The target was a bacterial carbonic anhydrase.

Target sequence: MSSKSGHPPVGGQAFFTSVGCMDGRVQKPVAEFGRSKFGAEYPDTITEAGLVGLLALRNPEQSLLSSLEKKINISIQRHNSRGIVVHGHEDCAASDAVSEKQHERDILKSAELIKLMFPGISVVPVFVKRKGEAWTVEEL

Starting minibinder: NPDEELPGDTPEEKAEKRERRADRAGAIDTLLFLLSNRLASMDDGDVEGRAAVANQIAGLEAL

A model of the two together, with the target as the first chain:
């Protein structure tokens, strides 16, 4: 699939934007959630280790915010993203340092920041939980 | 406005709404700072890009 400069997505291809932790275990559950939620087969996947904790800080790193803004903007403008899923997950290395309630709050704060940045697109905060051997995606 | 304090809200509900409003105000300030710096660093000839950032700033200032 070529970039927007001469090759927009072909008919039938639909994208959403996935924003969250780099943990490989949660990417497939989040992709399945986005497919169900937005009818979008392809996740434009933007990650950083412990991302929602970094975005929820009082003064998030400007370089992180700038990088995130640029990538989401590409997903929206070039791929016609149908919406943004902002996710955090259970059993994360960073979660040992904060309560589950604080983790959910970090996800909500991160989603609000992104919604303010891109008010014209749906932003869905989710918490990815481990249930036995499976992962479930809970909308917050 | 889901964060508007209503007559019947419990003290806990009021406190939660105040916290979310403060968080929102902080987020707006953070984004205005980011976008102002981005606009200041952009090439004067990038008319389309500068207009897009200016629109984001105007949208945030209207909140």
């Amino acid at each position: 699939m070529s970039s927007k400069s001469g090759h927009p997505p072909v008919g039938g291809q639909a994208f959403f934007t996935s924003v969250g932790c780099m943990d490989g275990r949660v990417q497939k559950p989040v992709a399945e959630f986005g497919r169900s939620k937005f009818g979008a087969e392809y996740p434009d996947t933007i990650t950083e280790a412990g991302l929602v904790g970094l975005l929820a800080l009082r003064n998030p790193e400007q370089s992180l915010l700038s990088s995130l803004e640029k990538k989401i903007n590409i997903s929206i403008q070039r791929h016609n993203s149908r919406g943004i899923v902002v996710h955090g997950h259970e059993d994360c290395a960073a979660s040992d340092a904060v309560s589950e309630k604080q983790h959910e709050r970090d996800i909500l704060k991160s989603a609000e920041l992104i919604k303010l940045m891109f008010p014209g697109i749906s932003v869905v905060p989710v918490f990815v939980k481990r249930k036995g051997e499976a992962w479930t995606v809970e909308e917050l | 406005n889901p964060d508007e304090e209503l007559p019947g809200d419990t003290p806990e509900e009021k406190a939660e709404k105040r916290e979310r409003r403060a968080d929102r105000a902080g987020a707006i300030d953070t984004l205005l700072f980011l976008l102002s710096n981005r606009l200041a660093s952009m090439d004067d000839g990038d008319v389309e890009g500068r207009a897009a950032v200016a629109n984001q700033i105007a949208g945030l200032e209207a909140l």

All structures and outcomes here were computed predictions, not laboratory measurements.

A27D sharply decreased predicted affinity relative to the starting design. In the binder's first helix, Ala27 had only grazed the target's Leu113 and Leu116. Aspartate formed a salt bridge with target Lys109, but the binder shifted and its Arg24 lost a bridge to target Glu112. A charge beside those leucines was probably hard to accommodate.

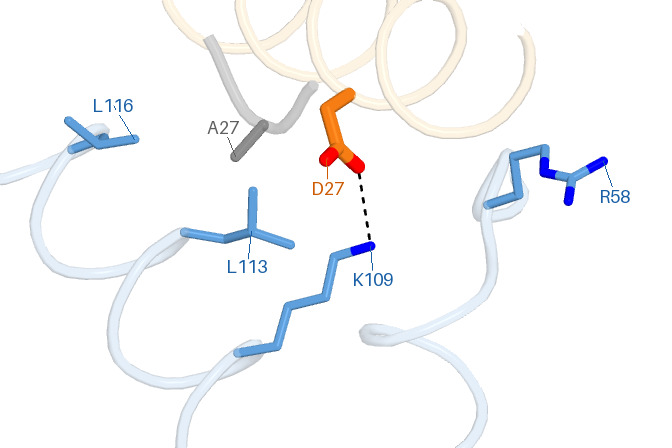
A27D, with the old side chain gray, the new one orange, and target Arg58, Lys109, Leu113 and Leu116 blue. Each close-up shows one of several predicted models, with close polar atoms joined by dashes; the discussion ignores those that don't recur across predictions.

With L60M, predicted binding was much weaker. Leu60, in the binder's second helix, had rested against target Leu116, which methionine scarcely reached. The branched leucine may have fitted this nonpolar spot better than a flexible chain.

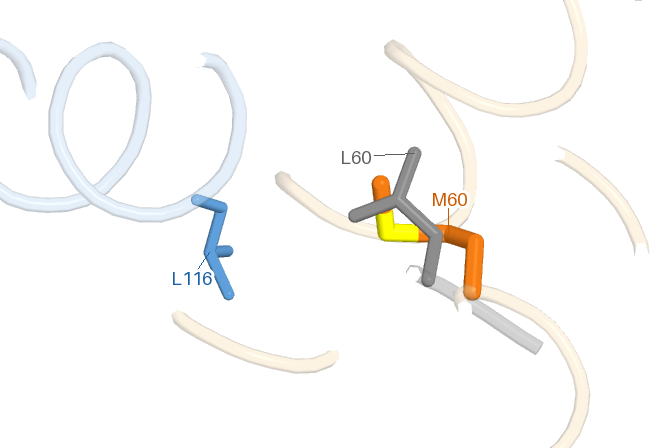
L60M beside target Leu116.

E19Y + L63F made the modelled interface deteriorate badly. The binder's Glu19 had held no consistent contact, and its terminal Leu63 had only brushed target Leu116. The variant could not be placed reliably, so its contacts offered no explanation.

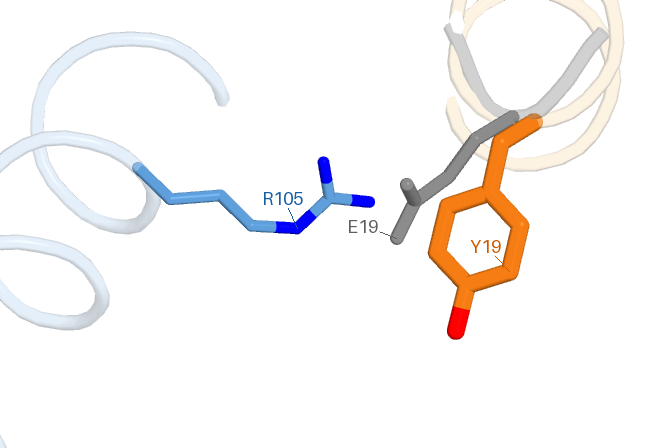
E19Y, laid onto the earlier pose, near target Arg105.

D23R + L31M also decreased predicted affinity greatly. Binder Asp23 had lain against target Lys109, and binder Leu31 against the target's hydrophobic patch of Leu113, Leu116 and Met117. No dependable pose emerged. Repulsion between arginine and lysine or poorer packing by methionine could have contributed.

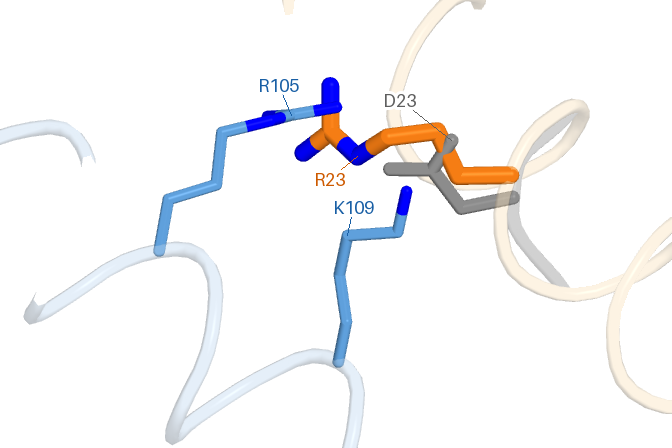
D23R, superimposed on the earlier pose, with target Arg105 and Lys109.

Predicted binding was weaker for L31Y + L63F. Binder Tyr31 kept target Leu116 and Met117 but lost Leu113, while binder Phe63 found no stable partner. The binder's Gln56 also lost its hydrogen bond to the target's Met117 backbone. Tyrosine may have been too bulky for the patch, though neither change was isolated.

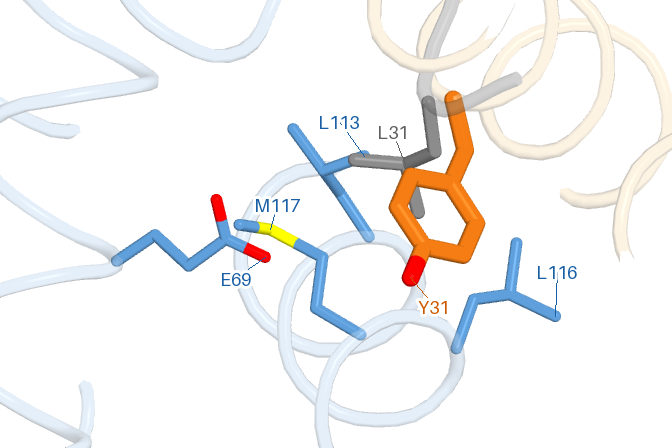
L31Y among target Glu69, Leu113, Leu116 and Met117.

L34W increased predicted affinity and became the working design. In the binder's first helix, Leu34 had contacted target Gln62, Leu65 and Ser66. Tryptophan retained these, extended to Glu69 and Met117, and hydrogen-bonded to Ser66. Its broad ring and polar NH apparently suited this partly polar, partly hydrophobic surface. Nearby, binder Asn37 gained a hydrogen bond to target Gln62.

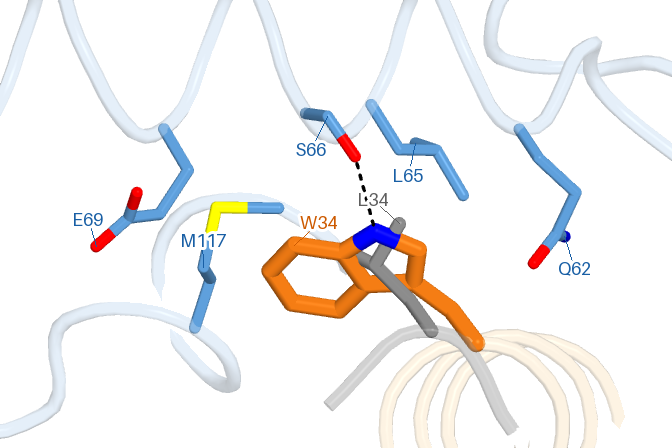
L34W with target Gln62, Leu65, Ser66, Glu69 and Met117.

Adding K14R left predicted affinity essentially unchanged, and the change was not kept. Neither lysine nor arginine at this first-helix position engaged the target consistently, and the swap preserved the charge.

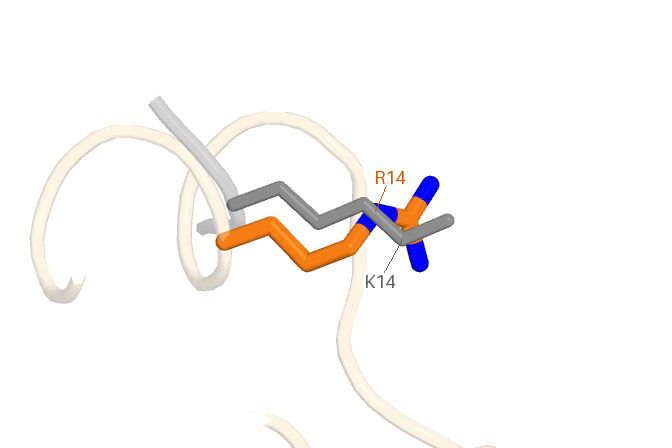
K14R, with no target residue close enough to draw.

The modelled interface deteriorated markedly with A27R + T30I. Binder Arg27 still met target Leu113, whereas binder Ile30 kept target Pro60 but lost threonine's contact with Leu113. The binder's Glu19 and Asp23 lost their salt bridges to target Arg105. The long arginine may have displaced this stretch of helix, although the changes were tested together.

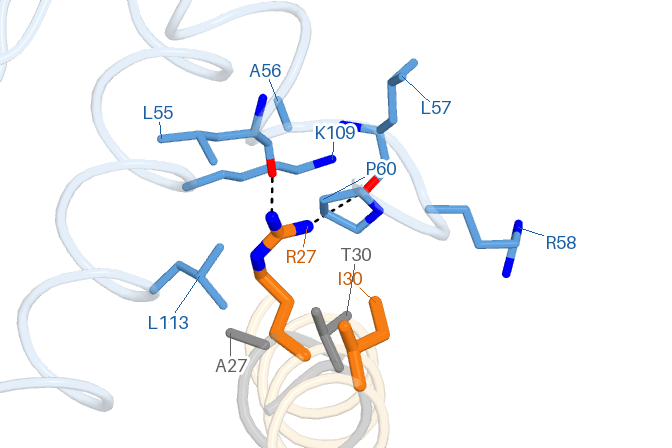
A27R + T30I near target residues including Arg58, Pro60, Lys109 and Leu113.

R24N + A27D gave much weaker predicted binding. The binder's short, neutral Asn24 gave up arginine's salt bridge to target Glu112 and only skimmed Leu116. Binder Asp27 again paired with target Lys109. Since A27D alone had been damaging earlier, the cost of losing arginine remained uncertain.

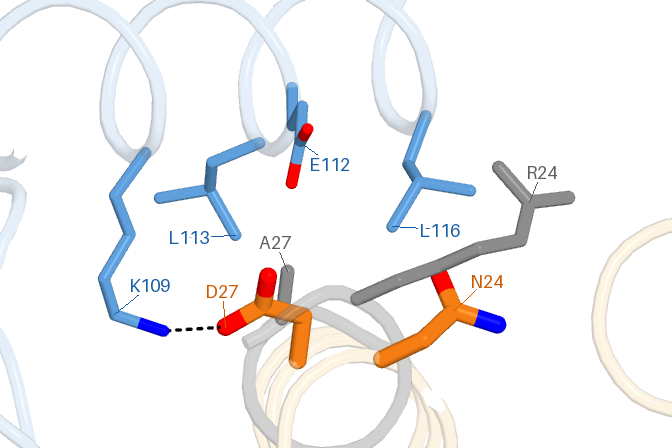
R24N + A27D with target Lys109, Glu112, Leu113 and Leu116.

Predicted affinity decreased with W34M + R38H. Binder Met34 touched target Leu65, Ser66 and Glu69, but lacked tryptophan's hydrogen bond and its reach to Gln62 and Met117. Binder His38 offered target Glu69 a hydrogen bond in place of arginine's salt bridge. Either loss could have mattered.

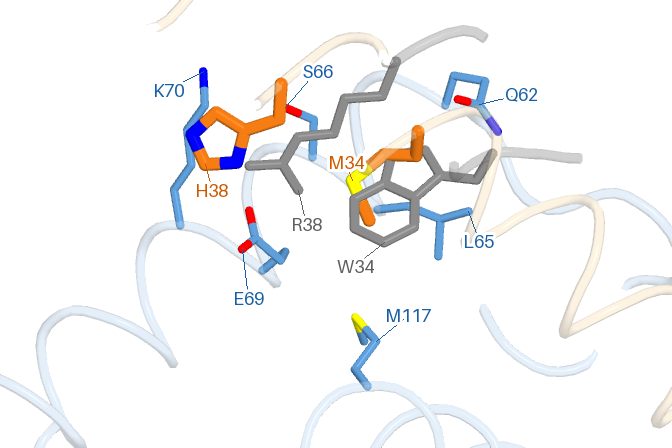
W34M + R38H beside target Gln62, Leu65, Ser66, Glu69, Lys70 and Met117.

With T30I + Q56R, the modelled interface improved, and both changes joined L34W in the working design. Binder Ile30 met target Pro60 and Leu113 as threonine had, but with a wholly nonpolar side chain. In the binder's second helix, Gln56 had barely reached target Met117, whereas Arg56 formed a salt bridge with target Glu69. Both plausibly helped, even as binder Ile28 and Leu60 lost their packing against target Leu116.

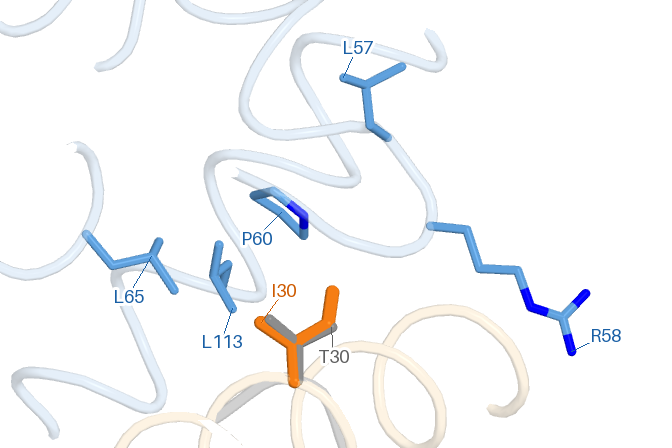
T30I among target Leu57, Arg58, Pro60, Leu65 and Leu113.

I30Q made predicted binding weaker than that of the new working design. Binder Gln30 stayed against target Pro60 and hydrogen-bonded to the target's Asn59 and Arg58 backbone, but left Leu113. The new polar bonds apparently did not make up for isoleucine's hydrophobic packing.

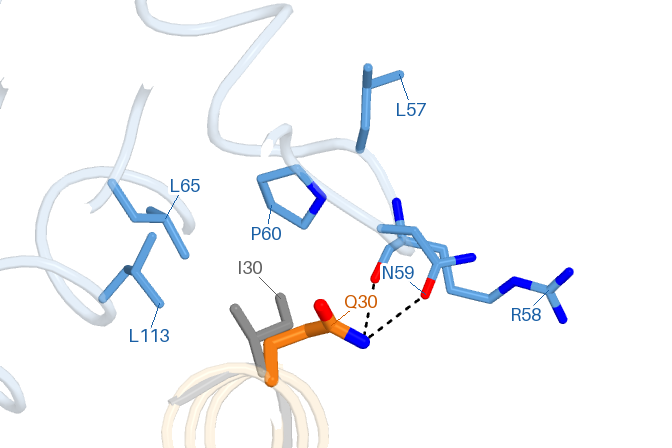
I30Q with target Leu57, Arg58, Asn59, Pro60, Leu65 and Leu113.

R56Y decreased predicted affinity. Binder Tyr56 exchanged the salt bridge with target Glu69 for hydrogen bonds to the target backbone at Leu116 and Met117. This suggested that charge pairing was worth more here than neutral hydrogen bonding.

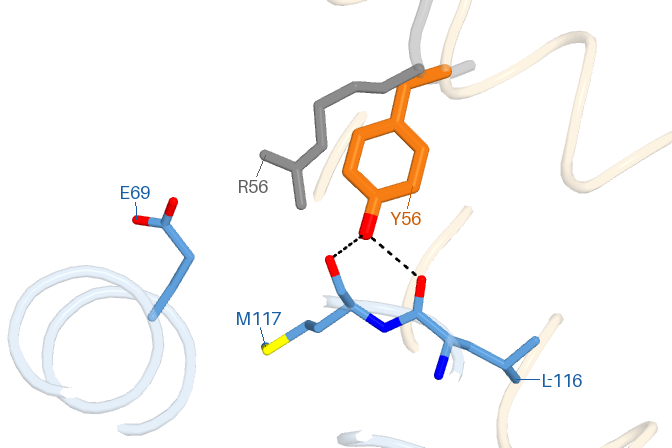
R56Y near target Glu69, Leu116 and Met117.

The modelled interface deteriorated with R38Y. In the binder's first helix, Arg38 had also paired with target Glu69, while tyrosine merely brushed target Ser66. The glutamate seemed to favor having an arginine from each binder helix.

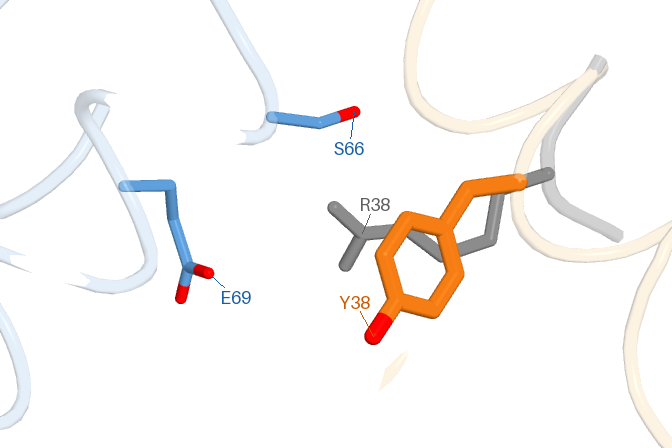
R38Y beside target Ser66 and Glu69.

For D23S + W34L, predicted binding was far weaker. The changes removed the binder's Asp23, which had paired with target Arg105, and its Trp34, which had spanned the target from Gln62 to Met117. Without a reliable pose, the loss could not be traced to particular contacts.

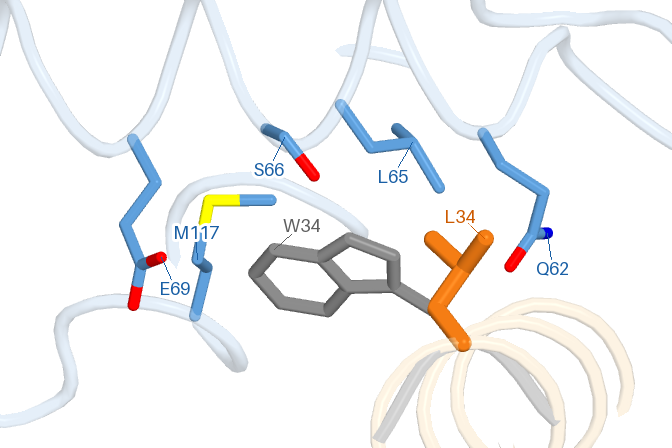
W34L, overlaid on the earlier pose, with target Gln62, Leu65, Ser66, Glu69 and Met117.

E16I + W34L brought a large decrease in predicted affinity. Binder position 16 had no lasting target contact before or after. Binder Leu34 kept target Leu65, Ser66 and Glu69, but lost Gln62, Met117 and the hydrogen bond to Ser66, making the missing tryptophan the likelier cause.

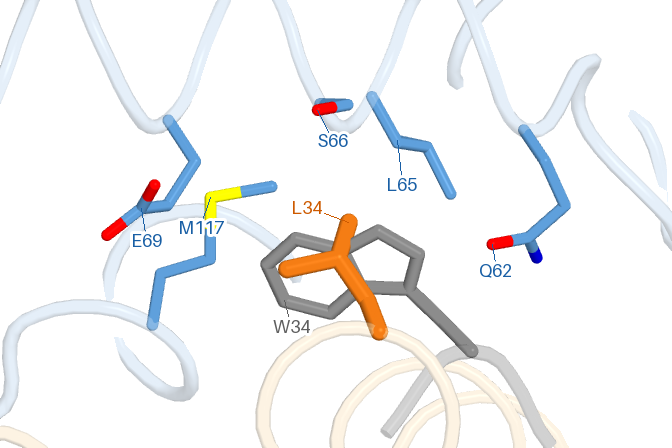
W34L against target Gln62, Leu65, Ser66, Glu69 and Met117.

Under S36V + R56L, the modelled interface deteriorated severely. Neither serine nor valine at binder position 36 held a steady target contact. Binder Leu56, shorter than arginine and uncharged, lost the bridge to target Glu69 and found no replacement. That probably drove the decline, though an indirect effect of valine could not be excluded.

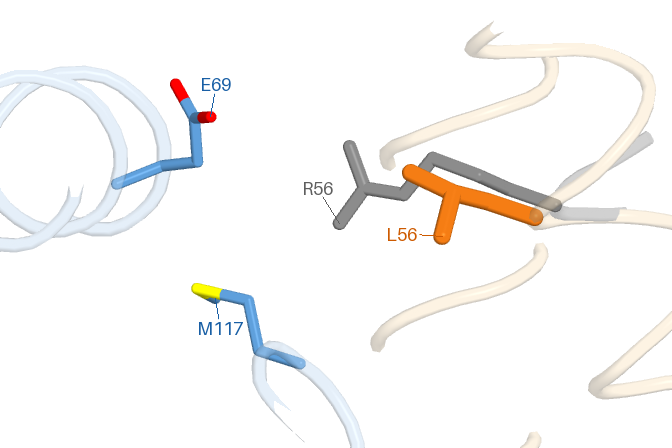
R56L near target Glu69 and Met117.

W34L + R50K made predicted binding much weaker. Binder position 50, in the second helix, had no regular target partner with either residue. Binder Leu34 again lacked tryptophan's reach and hydrogen bond, and the salt bridges to target Arg105 disappeared. Three different pairings with W34L had now fared similarly, pointing to the shared change.

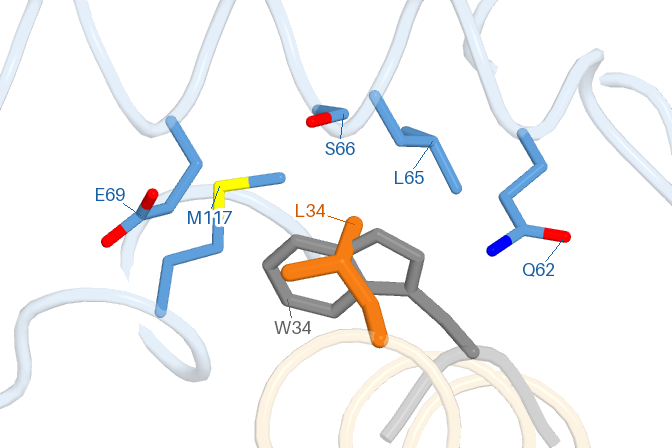
W34L alongside target Gln62, Leu65, Ser66, Glu69 and Met117.

Predicted affinity decreased steeply with A27R + D43E. Binder Arg27 kept alanine's contacts with target Glu112 and Leu113, reached Lys109 and formed a salt bridge with Glu112. However, binder Arg24 lost target Leu116, and binder Ile30 lost target Leu113. Position 43, in a binder loop, made no steady contact either way, so crowding by arginine seemed the more likely explanation.

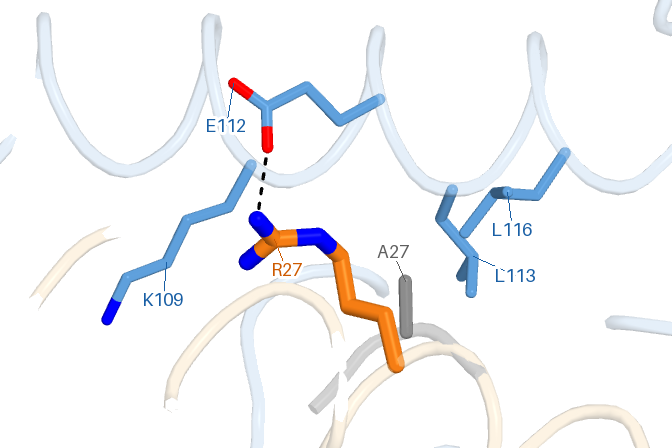
A27R among target Lys109, Glu112, Leu113 and Leu116.

The best design overall carried T30I + L34W + Q56R. Its interface was modelled with confidence, and its predicted binding was far stronger than that of the starting design.

Final sequence: NPDEELPGDTPEEKAEKRERRADRAGAIDILLFWLSNRLASMDDGDVEGRAAVANRIAGLEAL

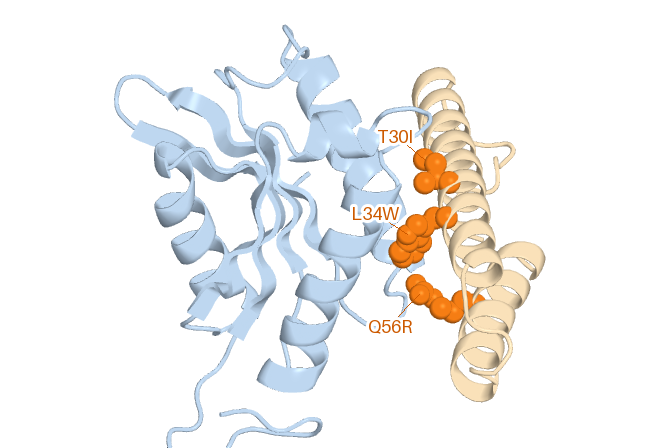
The final complex, with the target pale blue, the binder pale orange, and side chains that differ from the start as orange spheres.

The predictions favored a binder that covered the target's hydrophobic patch and paired with the charges around it. Tryptophan at binder position 34 had the clearest support, linking the target's Gln62 to Glu69 helical face with Met117 and hydrogen-bonding to Ser66. Arginines at binder positions 38 and 56 suited target Glu69. Branched nonpolar side chains suited binder position 30, against target Pro60 and Leu113, and apparently position 31, against target Leu113, Leu116 and Met117. Binder position 27 did best as a small alanine. Binder Arg24 paired with target Glu112, and binder Glu19 and Asp23 with target Arg105, although none of these was changed alone.

The predictions argued against large or charged residues at binder position 27, glutamine at 30, smaller side chains at 34, neutral replacements at 38 or 56 and, at least in the starting design, methionine at 60. A new hydrogen bond or salt bridge did not by itself ensure stronger predicted binding.